A methionine sits in a loop of KaiB, flanked by a leucine and a threonine, with helices and a strand nearby. This patch of the bacterial circadian clock protein is the site for a 93-residue minibinder. Every structure and binding effect described here is a computer prediction, not a measurement.

Target, KaiB: MNHDFVRLRLYVAGDSPNSQQARKNLQAFCEKHLVGCHVLEIVDVLLSLEQALEDGILMTPALVILSASPLRTVIGTLSDPQVVLNALQLAGIER

Starting binder: NEFEELKEAFEELEEEMDEFLEDEDDEEEEEELAELFALAKDVKQEFEFLQDIMEGDEERVRDKGIIVEDPDEVFDNIKEFIEVLKRFLRKLQ

This is the structural model for those sequences.
Amino acid sequence: MNHDFVRLRLYVAGDSPNSQQARKNLQAFCEKHLVGCHVLEIVDVLLSLEQALEDGILMTPALVILSASPLRTVIGTLSDPQVVLNALQLAGIER
Amino acid sequence: NEFEELKEAFEELEEEMDEFLEDEDDEEEEEELAELFALAKDVKQEFEFLQDIMEGDEERVRDKGIIVEDPDEVFDNIKEFIEVLKRFLRKLQ
Repeated sequence: MNHDFVRLRLYVAGDSPNSQQARKNLQAFCEKHLVGCHVLEIVDVLLSLEQALEDGILMTPALVILSASPLRTVIGTLSDPQVVLNALQLAGIER
Repeated sequence: NEFEELKEAFEELEEEMDEFLEDEDDEEEEEELAELFALAKDVKQEFEFLQDIMEGDEERVRDKGIIVEDPDEVFDNIKEFIEVLKRFLRKLQ
């Protein structure tokens, strides 16, 4: 019973090393922990600066858990999946 | 220190943004850019918050809904975003 859908947005800065690592780590995280239960959007701040600023993004890479209320943002390359799991748990999103 | 150098670099960007707005002839474009640049300038007001992140004040960071995976890398993450702003301004010029 994995009915909790998680909406995630990852803000990246083009092909920077940190952005490449964050994309890789988040993909692996979703495949391991959120199979069939997520929507992932990638926003490149080099292409969509206005959106990033309106969303309050001051650092990249940044993962926003859109399903959280209030919103939760994880700053970093997402190399430790426990950090992301904890953020989901704090947002009230289980599994 | 590196944090102060970053603040100074951002202040130089603020001056460039102001100069660009003064030179923009299209009133509709000028208004849209002014709103965008005002949002970007809010980063300056957040420098005390960013300093708290680097000093490890987890309670204040969590109150804003921000989780920092590695506080030692925060400077690099901010520096990367400031480079995004610099690229944006150069593209406009």

At the start, the binder's second and fourth helices lie against the target, and its short strand pairs with the target's backbone at Thr73 and Ile75. Mutations are all in the binder. Each variant is built on and compared with the template, the best design so far.

p.Asp42Asn + p.Asn77Leu against KaiB: predicted favorable. In the fourth helix, Asn77 lay against the target's Met59 and Ile75 and hydrogen-bonded to the Thr60 backbone; the leucine rests on the target's Asn18 instead. In the second helix, Asp42 had no lasting contact, while the uncharged asparagine grazes the target's Leu53 and Leu58. Binder Glu35 also comes to lie near the target's Glu50. Neither mutation can be credited alone, and both enter the template.

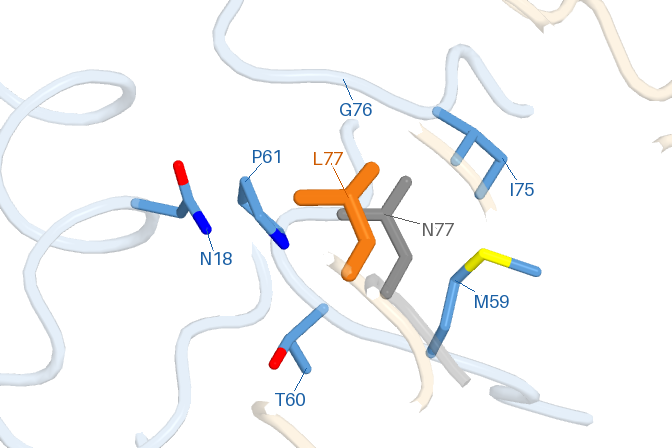
Close-up of p.Asn77Leu, old side chain gray and new one orange, with target Asn18, Met59, Thr60 and Ile75 in blue. Here and below, any dashes link polar atoms that lie close in one sampled model; the text follows the consensus of the predictions, so the two can differ.

Note on p.Phe49Leu + p.Leu77Tyr: predicted affinity stays about the same. Tyr77 keeps the target's Asn18 and extends to Met59, Thr60, Pro61, Ile75 and Gly76. In the second helix, the smaller Leu49 gives up the phenylalanine's contact with target Leu58. A gain and a loss may cancel, or neither may matter much. The template is unchanged.

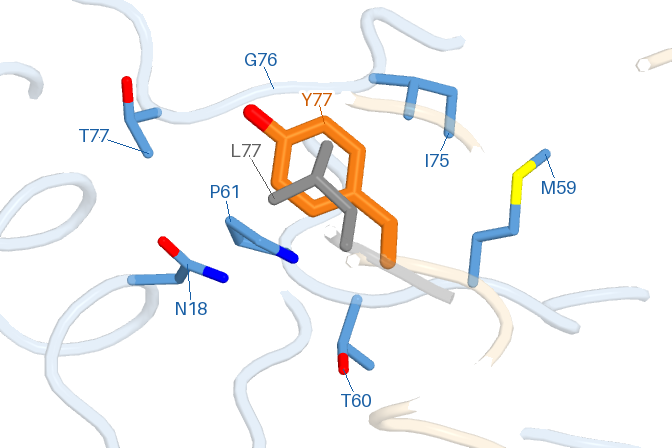
p.Leu77Tyr with target Asn18, Met59, Thr60, Pro61, Ile75 and Gly76.

Computed for p.Leu77Asn + p.Phe81Val: much weaker binding. The binder can no longer be placed reliably on KaiB. In the template, Leu77 touches the target's Asn18, and Phe81, a turn further along the helix, lies among the target's Val45, Leu58, Met59 and Thr60. The starting design docked with Asn77, so suspicion falls on the lost ring, although this pair does not isolate it.

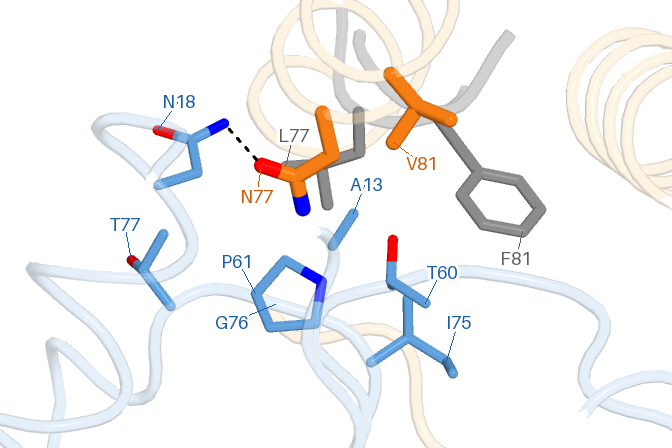
p.Leu77Asn + p.Phe81Val with target Ala13, Asn18, Thr60, Pro61 and Ile75.

p.Gly65Trp + p.Ile67Gln seems to diminish affinity in the model. Backbone pairing with the target's Thr73 and Ile75 survives, and Trp65, in the loop before the binder's strand, adds contact with target Pro70 and Arg72. Gln67, however, loses the isoleucine's fit against target Val74 and Ala87. A polar amide is plausibly a poor match for that nonpolar spot, though the tryptophan may share the cost.

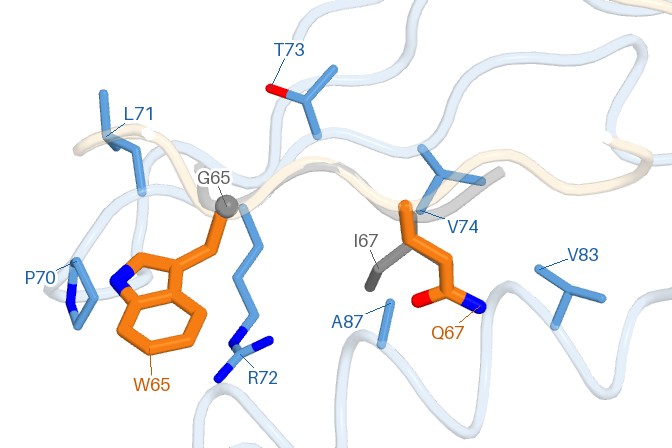
p.Gly65Trp + p.Ile67Gln with target Pro70, Arg72, Thr73, Val74 and Ala87.

Following p.Glu80Val, the binder is predicted to bind far more weakly. No dependable bound arrangement emerges. From the fourth helix, Glu80 lies against the target's Ser16 and Asn18 and hydrogen-bonds to both, including the Asn18 backbone. A carboxylate suits such donors at the start of a target helix. Valine is shorter and has no side-chain acceptor, which probably explains the loss.

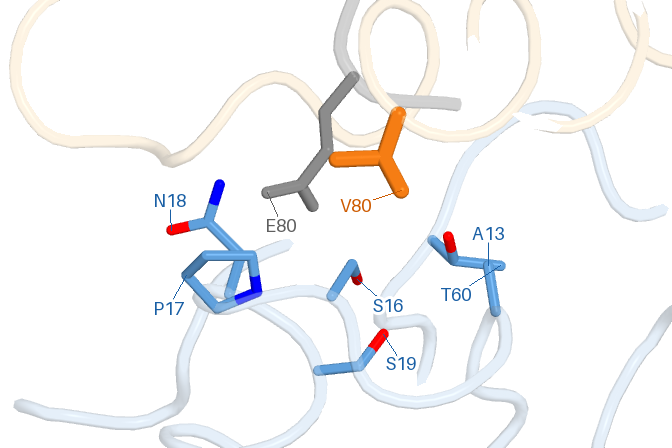
p.Glu80Val laid onto the template's pose, with target Ser16, Pro17, Asn18 and Ser19.

Relative to the template, p.Glu35Leu probably binds better, by the calculation. Glu35, in the second helix, lay against the target's Leu49, Glu50 and Leu53, close to the like charge of Glu50. Leucine keeps the same neighbors, and binder Phe88 gains contact with target Leu49. The likely benefit is relief of repulsion, together with a better match to the leucines. This variant becomes the template.

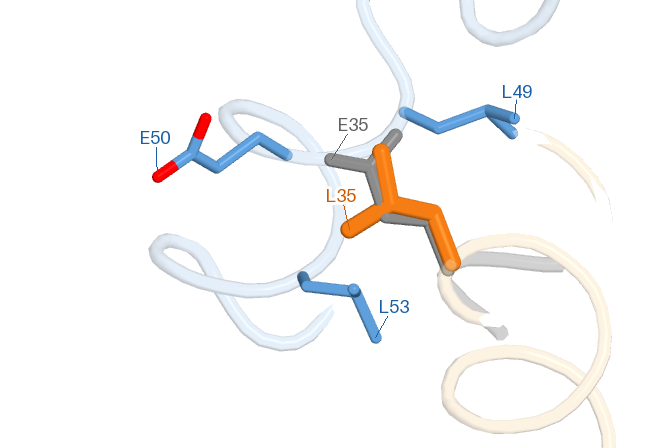
p.Glu35Leu with target Leu49, Glu50 and Leu53.

p.Phe81Thr against KaiB: predicted strongly unfavorable. Threonine hydrogen-bonds to the target's Thr60 backbone but gives up the ring's packing with Val45, Leu58, Met59 and Thr60. Binder Val43 also loses target Leu58. The new bond apparently cannot replace the nonpolar surface that phenylalanine buries.

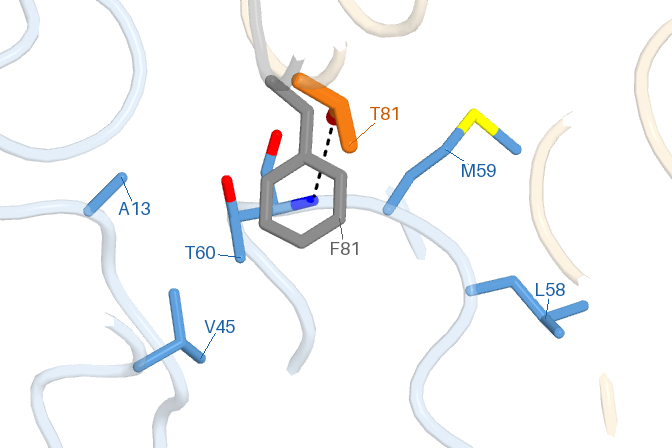
p.Phe81Thr with target Ala13, Val45, Leu58, Met59 and Thr60.

Note on p.Leu50Tyr + p.Glu69Thr: predicted affinity falls sharply. Glu69, in the loop after the binder's strand, hydrogen-bonds to the target's backbone from Thr77 through Asp80, pairs backbones with Ile75, and lies against Leu78 and Val83. Thr69 merely touches Ile75. In the second helix, Tyr50 meets target Met59 where leucine met Leu58, and binder Phe81 also loses Leu58. New bonds from binder Glu73 to target Thr77 do not compensate, and either mutation could contribute to the drop.

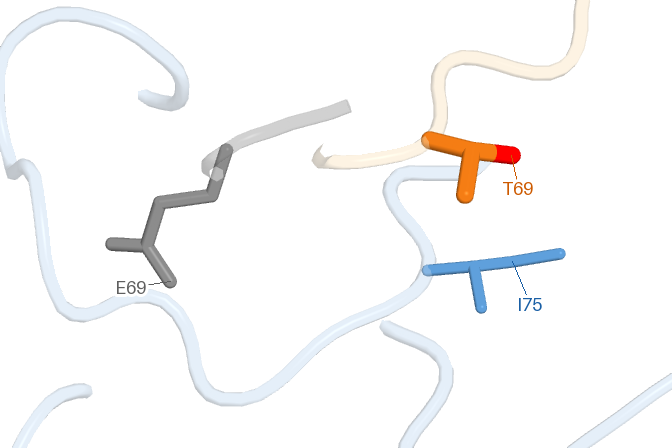
p.Glu69Thr with target Ile75, the template laid onto the variant's pose.

Computed for p.Ile78Ser + p.Phe81Asn: weaker binding. Ile78, in the fourth helix, rested on the target's Met59, which serine only brushes. Asn81 keeps Met59 and hydrogen-bonds to target Thr60 through side chain and backbone, but loses Val45 and Leu58. The binder's second helix also loosens its hold on target Leu53. These polar contacts may explain why the drop is smaller than with p.Phe81Thr, but they do not appear to make up for the lost nonpolar bulk.

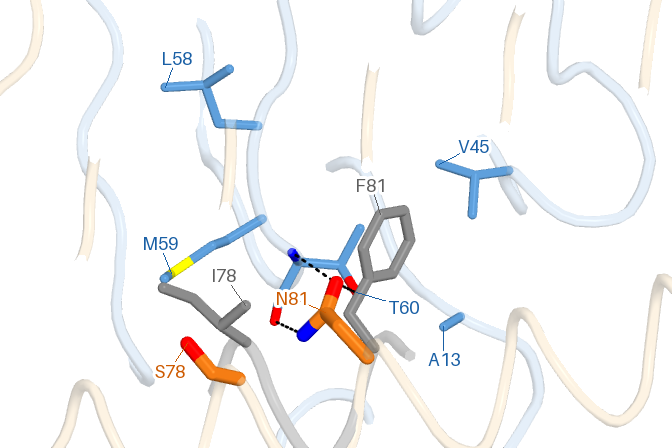
p.Ile78Ser + p.Phe81Asn with target Val45, Leu58, Met59 and Thr60.

p.Glu69Val seems to lower the computed affinity. Valine preserves backbone pairing with the target's Ile75 and contact with Val83, but loses the packing on Leu78 and the hydrogen bonds along Thr77 to Asp80. Binder Glu73 picks up a bond to target Thr77. With only one mutation present, the result suggests that the glutamate's grip on this loop matters in its own right.

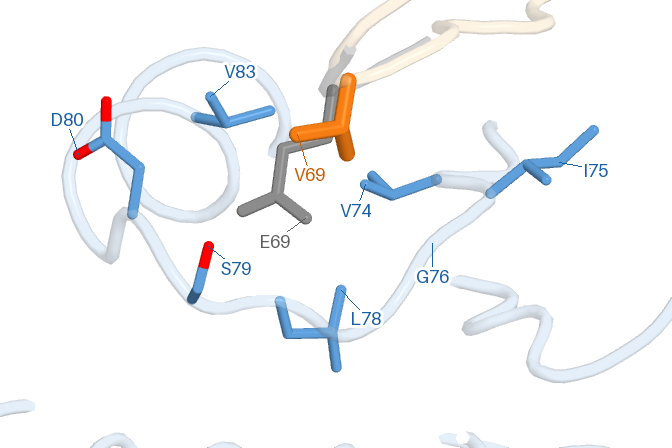
p.Glu69Val with target Ile75, Leu78, Ser79, Asp80 and Val83.

Following p.Phe20Val + p.Lys64Arg, the binder is expected to bind more strongly. Position 20 is in the first helix and position 64 in the third, and neither has lasting contact with KaiB before or after. Binder Ile66 newly meets the target's Thr73, but the contacts do not really explain the gain. Both mutations are carried forward in the template.

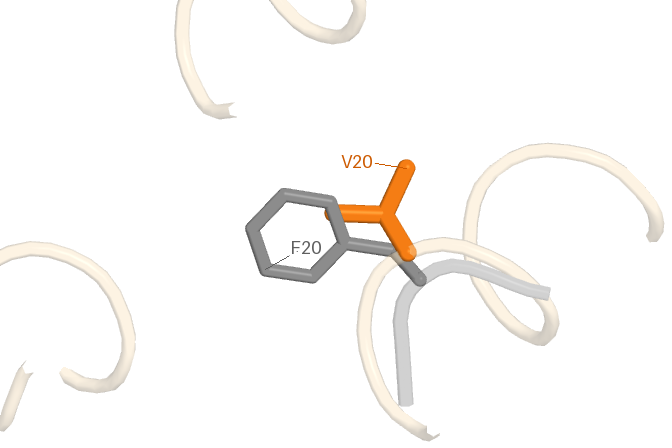
p.Phe20Val, with no target residue near enough to draw.

Relative to the template, p.Glu46Gly + p.Glu73Gln is predicted to bind worse. Glu46, in the second helix, lay against the target's Leu58, which glycine hardly reaches. Binder Val43 and Leu50 lose Leu58 too, although Asn42 gains it and bonds to the target's Ile57 backbone. Gln73, in the fourth helix, skims target Asn18, Gly76 and Thr77, where the glutamate had no stable contact. Glycine may both uncover Leu58 and loosen the helix, but its share is not isolated.

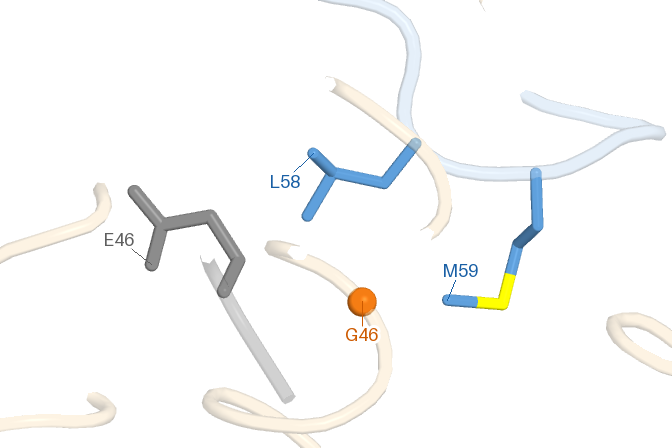
p.Glu46Gly with target Leu58 and Met59, the template laid onto the variant's pose.

p.Phe81Thr against KaiB, on the current template: predicted strongly unfavorable. The ring here touches the target's Ala13 as well as Val45, Leu58, Met59 and Thr60, whereas threonine only grazes Met59 and Thr60. Binder Val43 and Leu50 come off target Leu58, suggesting that Phe81 also helps seat the neighboring helix.

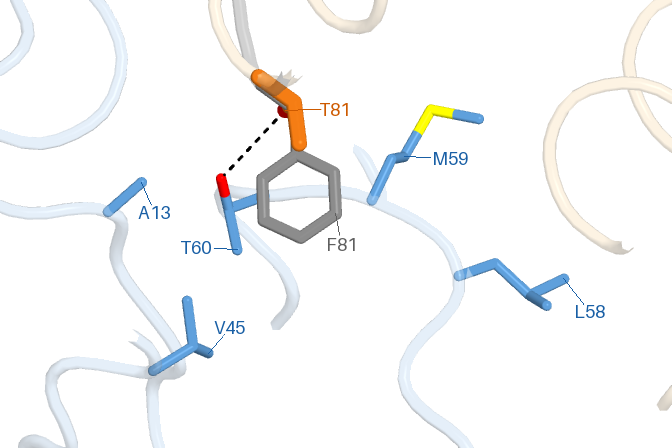
p.Phe81Thr with target Ala13, Val45, Leu58, Met59 and Thr60.

Note on p.Glu69Gln + p.Phe81Thr: predicted affinity is greatly weakened. Gln69 keeps the glutamate's packing and its backbone bonds to the target's Ile75, Leu78 and Ser79, and adds a bond to the Ser79 side chain, but loses those to Thr77 and Asp80. Thr81 makes only glancing contact with target Leu58, Met59 and Thr60. Since p.Phe81Thr alone causes a large drop, the glutamine's effect cannot be read here.

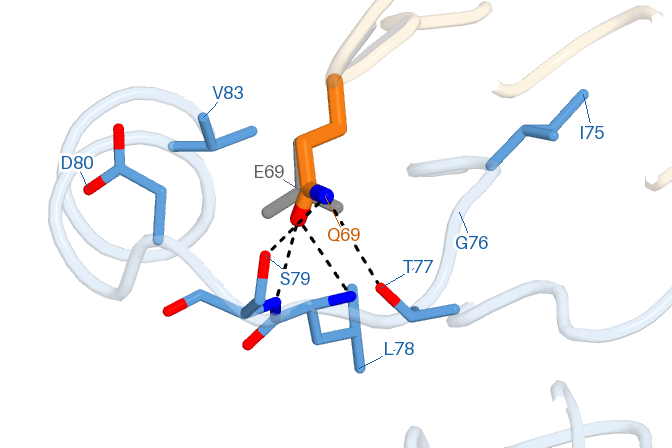
p.Glu69Gln with target Ile75, Thr77, Leu78, Ser79, Asp80 and Val83.

Computed for p.Arg87His: essentially unaltered binding. Arg87, late in the fourth helix, touched the target's Leu46 in the starting design, but has no persistent contact in the template, and neither does histidine. Binder Ile66 slips off target Thr73 at no evident cost. The template keeps its arginine.

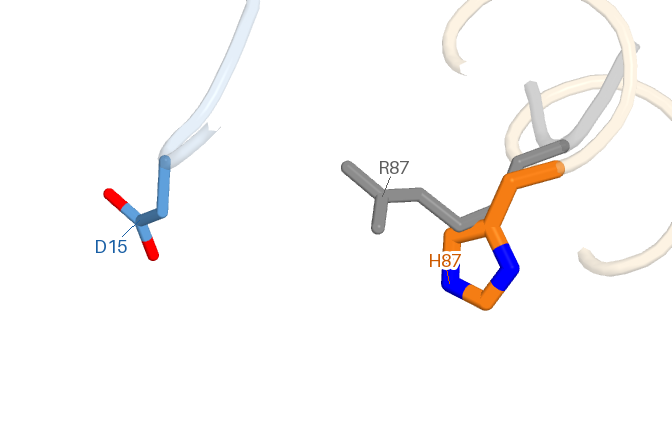
p.Arg87His with target Asp15.

p.Gly65Asn + p.Phe81Thr seems to diminish the modelled affinity greatly. Asn65 keeps the glycine's backbone bond to the target's Thr73. Thr81 again scarcely reaches target Leu58, Met59 and Thr60, and binder Glu80 loses its bond to target Ser16. The missing ring is enough to account for a large drop, so little can be concluded about Asn65.

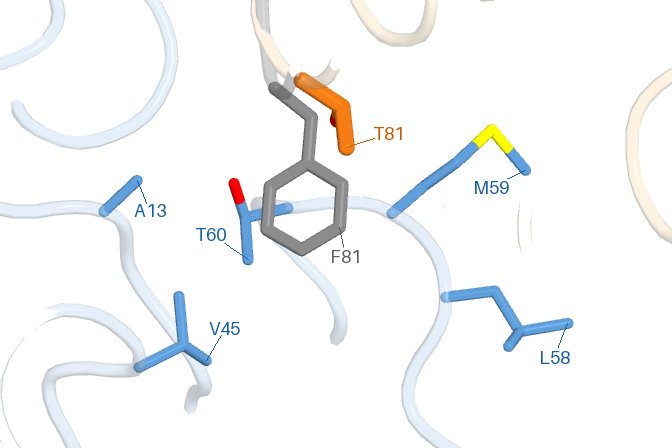
p.Phe81Thr with target Ala13, Val45, Leu58, Met59 and Thr60.

Following p.Ile78Leu + p.Leu85Gln, the binder is predicted to bind about as strongly as before. Leu78 rests on the target's Met59 as isoleucine did, consistent with either aliphatic shape serving. Leu85, further along the same helix, only brushed target Leu46, so glutamine has little to lose by making no lasting contact. Neither mutation is kept.

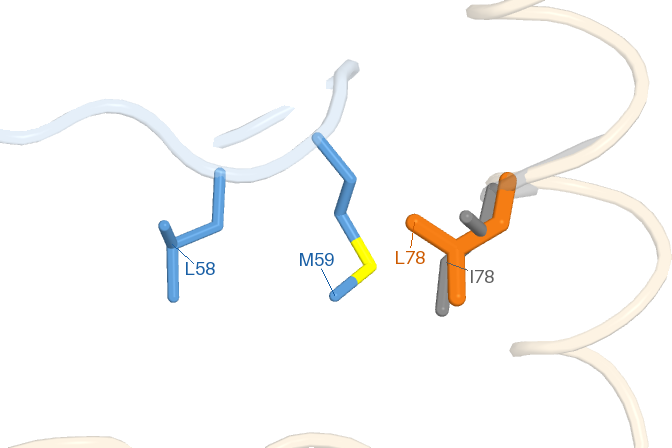
p.Ile78Leu with target Leu58 and Met59.

Relative to the template, p.Glu12Asp probably binds the same, as computed. Position 12, in the first helix, has no stable contact with KaiB as either acid, and the swap preserves the charge. The template stands.

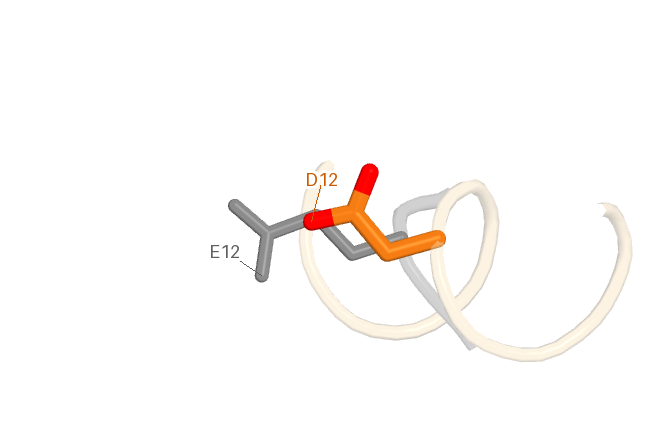
p.Glu12Asp, with no target residue near enough to draw.

The best design overall is the template carrying p.Phe20Val + p.Glu35Leu + p.Asp42Asn + p.Lys64Arg + p.Asn77Leu. It is predicted to bind far better than the starting binder, and its interface is modelled with confidence.

Final binder: NEFEELKEAFEELEEEMDEVLEDEDDEEEEEELALLFALAKNVKQEFEFLQDIMEGDEERVRDRGIIVEDPDEVFDLIKEFIEVLKRFLRKLQ

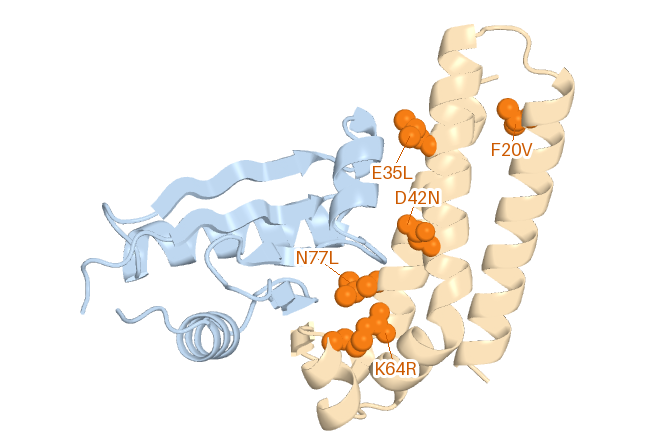
The final complex, target pale blue and binder pale orange, with side chains that differ from the start as orange spheres.

For this face of KaiB, the predictions favor a nonpolar center with an acidic anchor on either side. Binder position 81 calls for a large hydrophobic side chain, here phenylalanine, among the target's Ala13, Val45, Leu58, Met59 and Thr60. Glutamate is favored at binder position 80, to accept hydrogen bonds from target Ser16 and Asn18, and at binder position 69, to hold the target's backbone from Thr77 to Asp80. At binder position 35, leucine is preferred to an acid beside the target's Leu49, Glu50 and Leu53.

Evidence from paired mutations is softer. It favors isoleucine at binder position 67, on the paired strand against target Val74 and Ala87, and isoleucine or leucine at binder position 78 against target Met59. It also favors keeping the second helix's side chains over target Leu58, and allows leucine or tyrosine at binder position 77. Binder positions 12, 85 and 87 tolerate the substitutions tried, while the gain from Val20 and Arg64 remains unexplained.

The predictions argue against small or polar replacements for binder Phe81, short side chains in place of either anchoring glutamate, and negative charge next to the target's Glu50.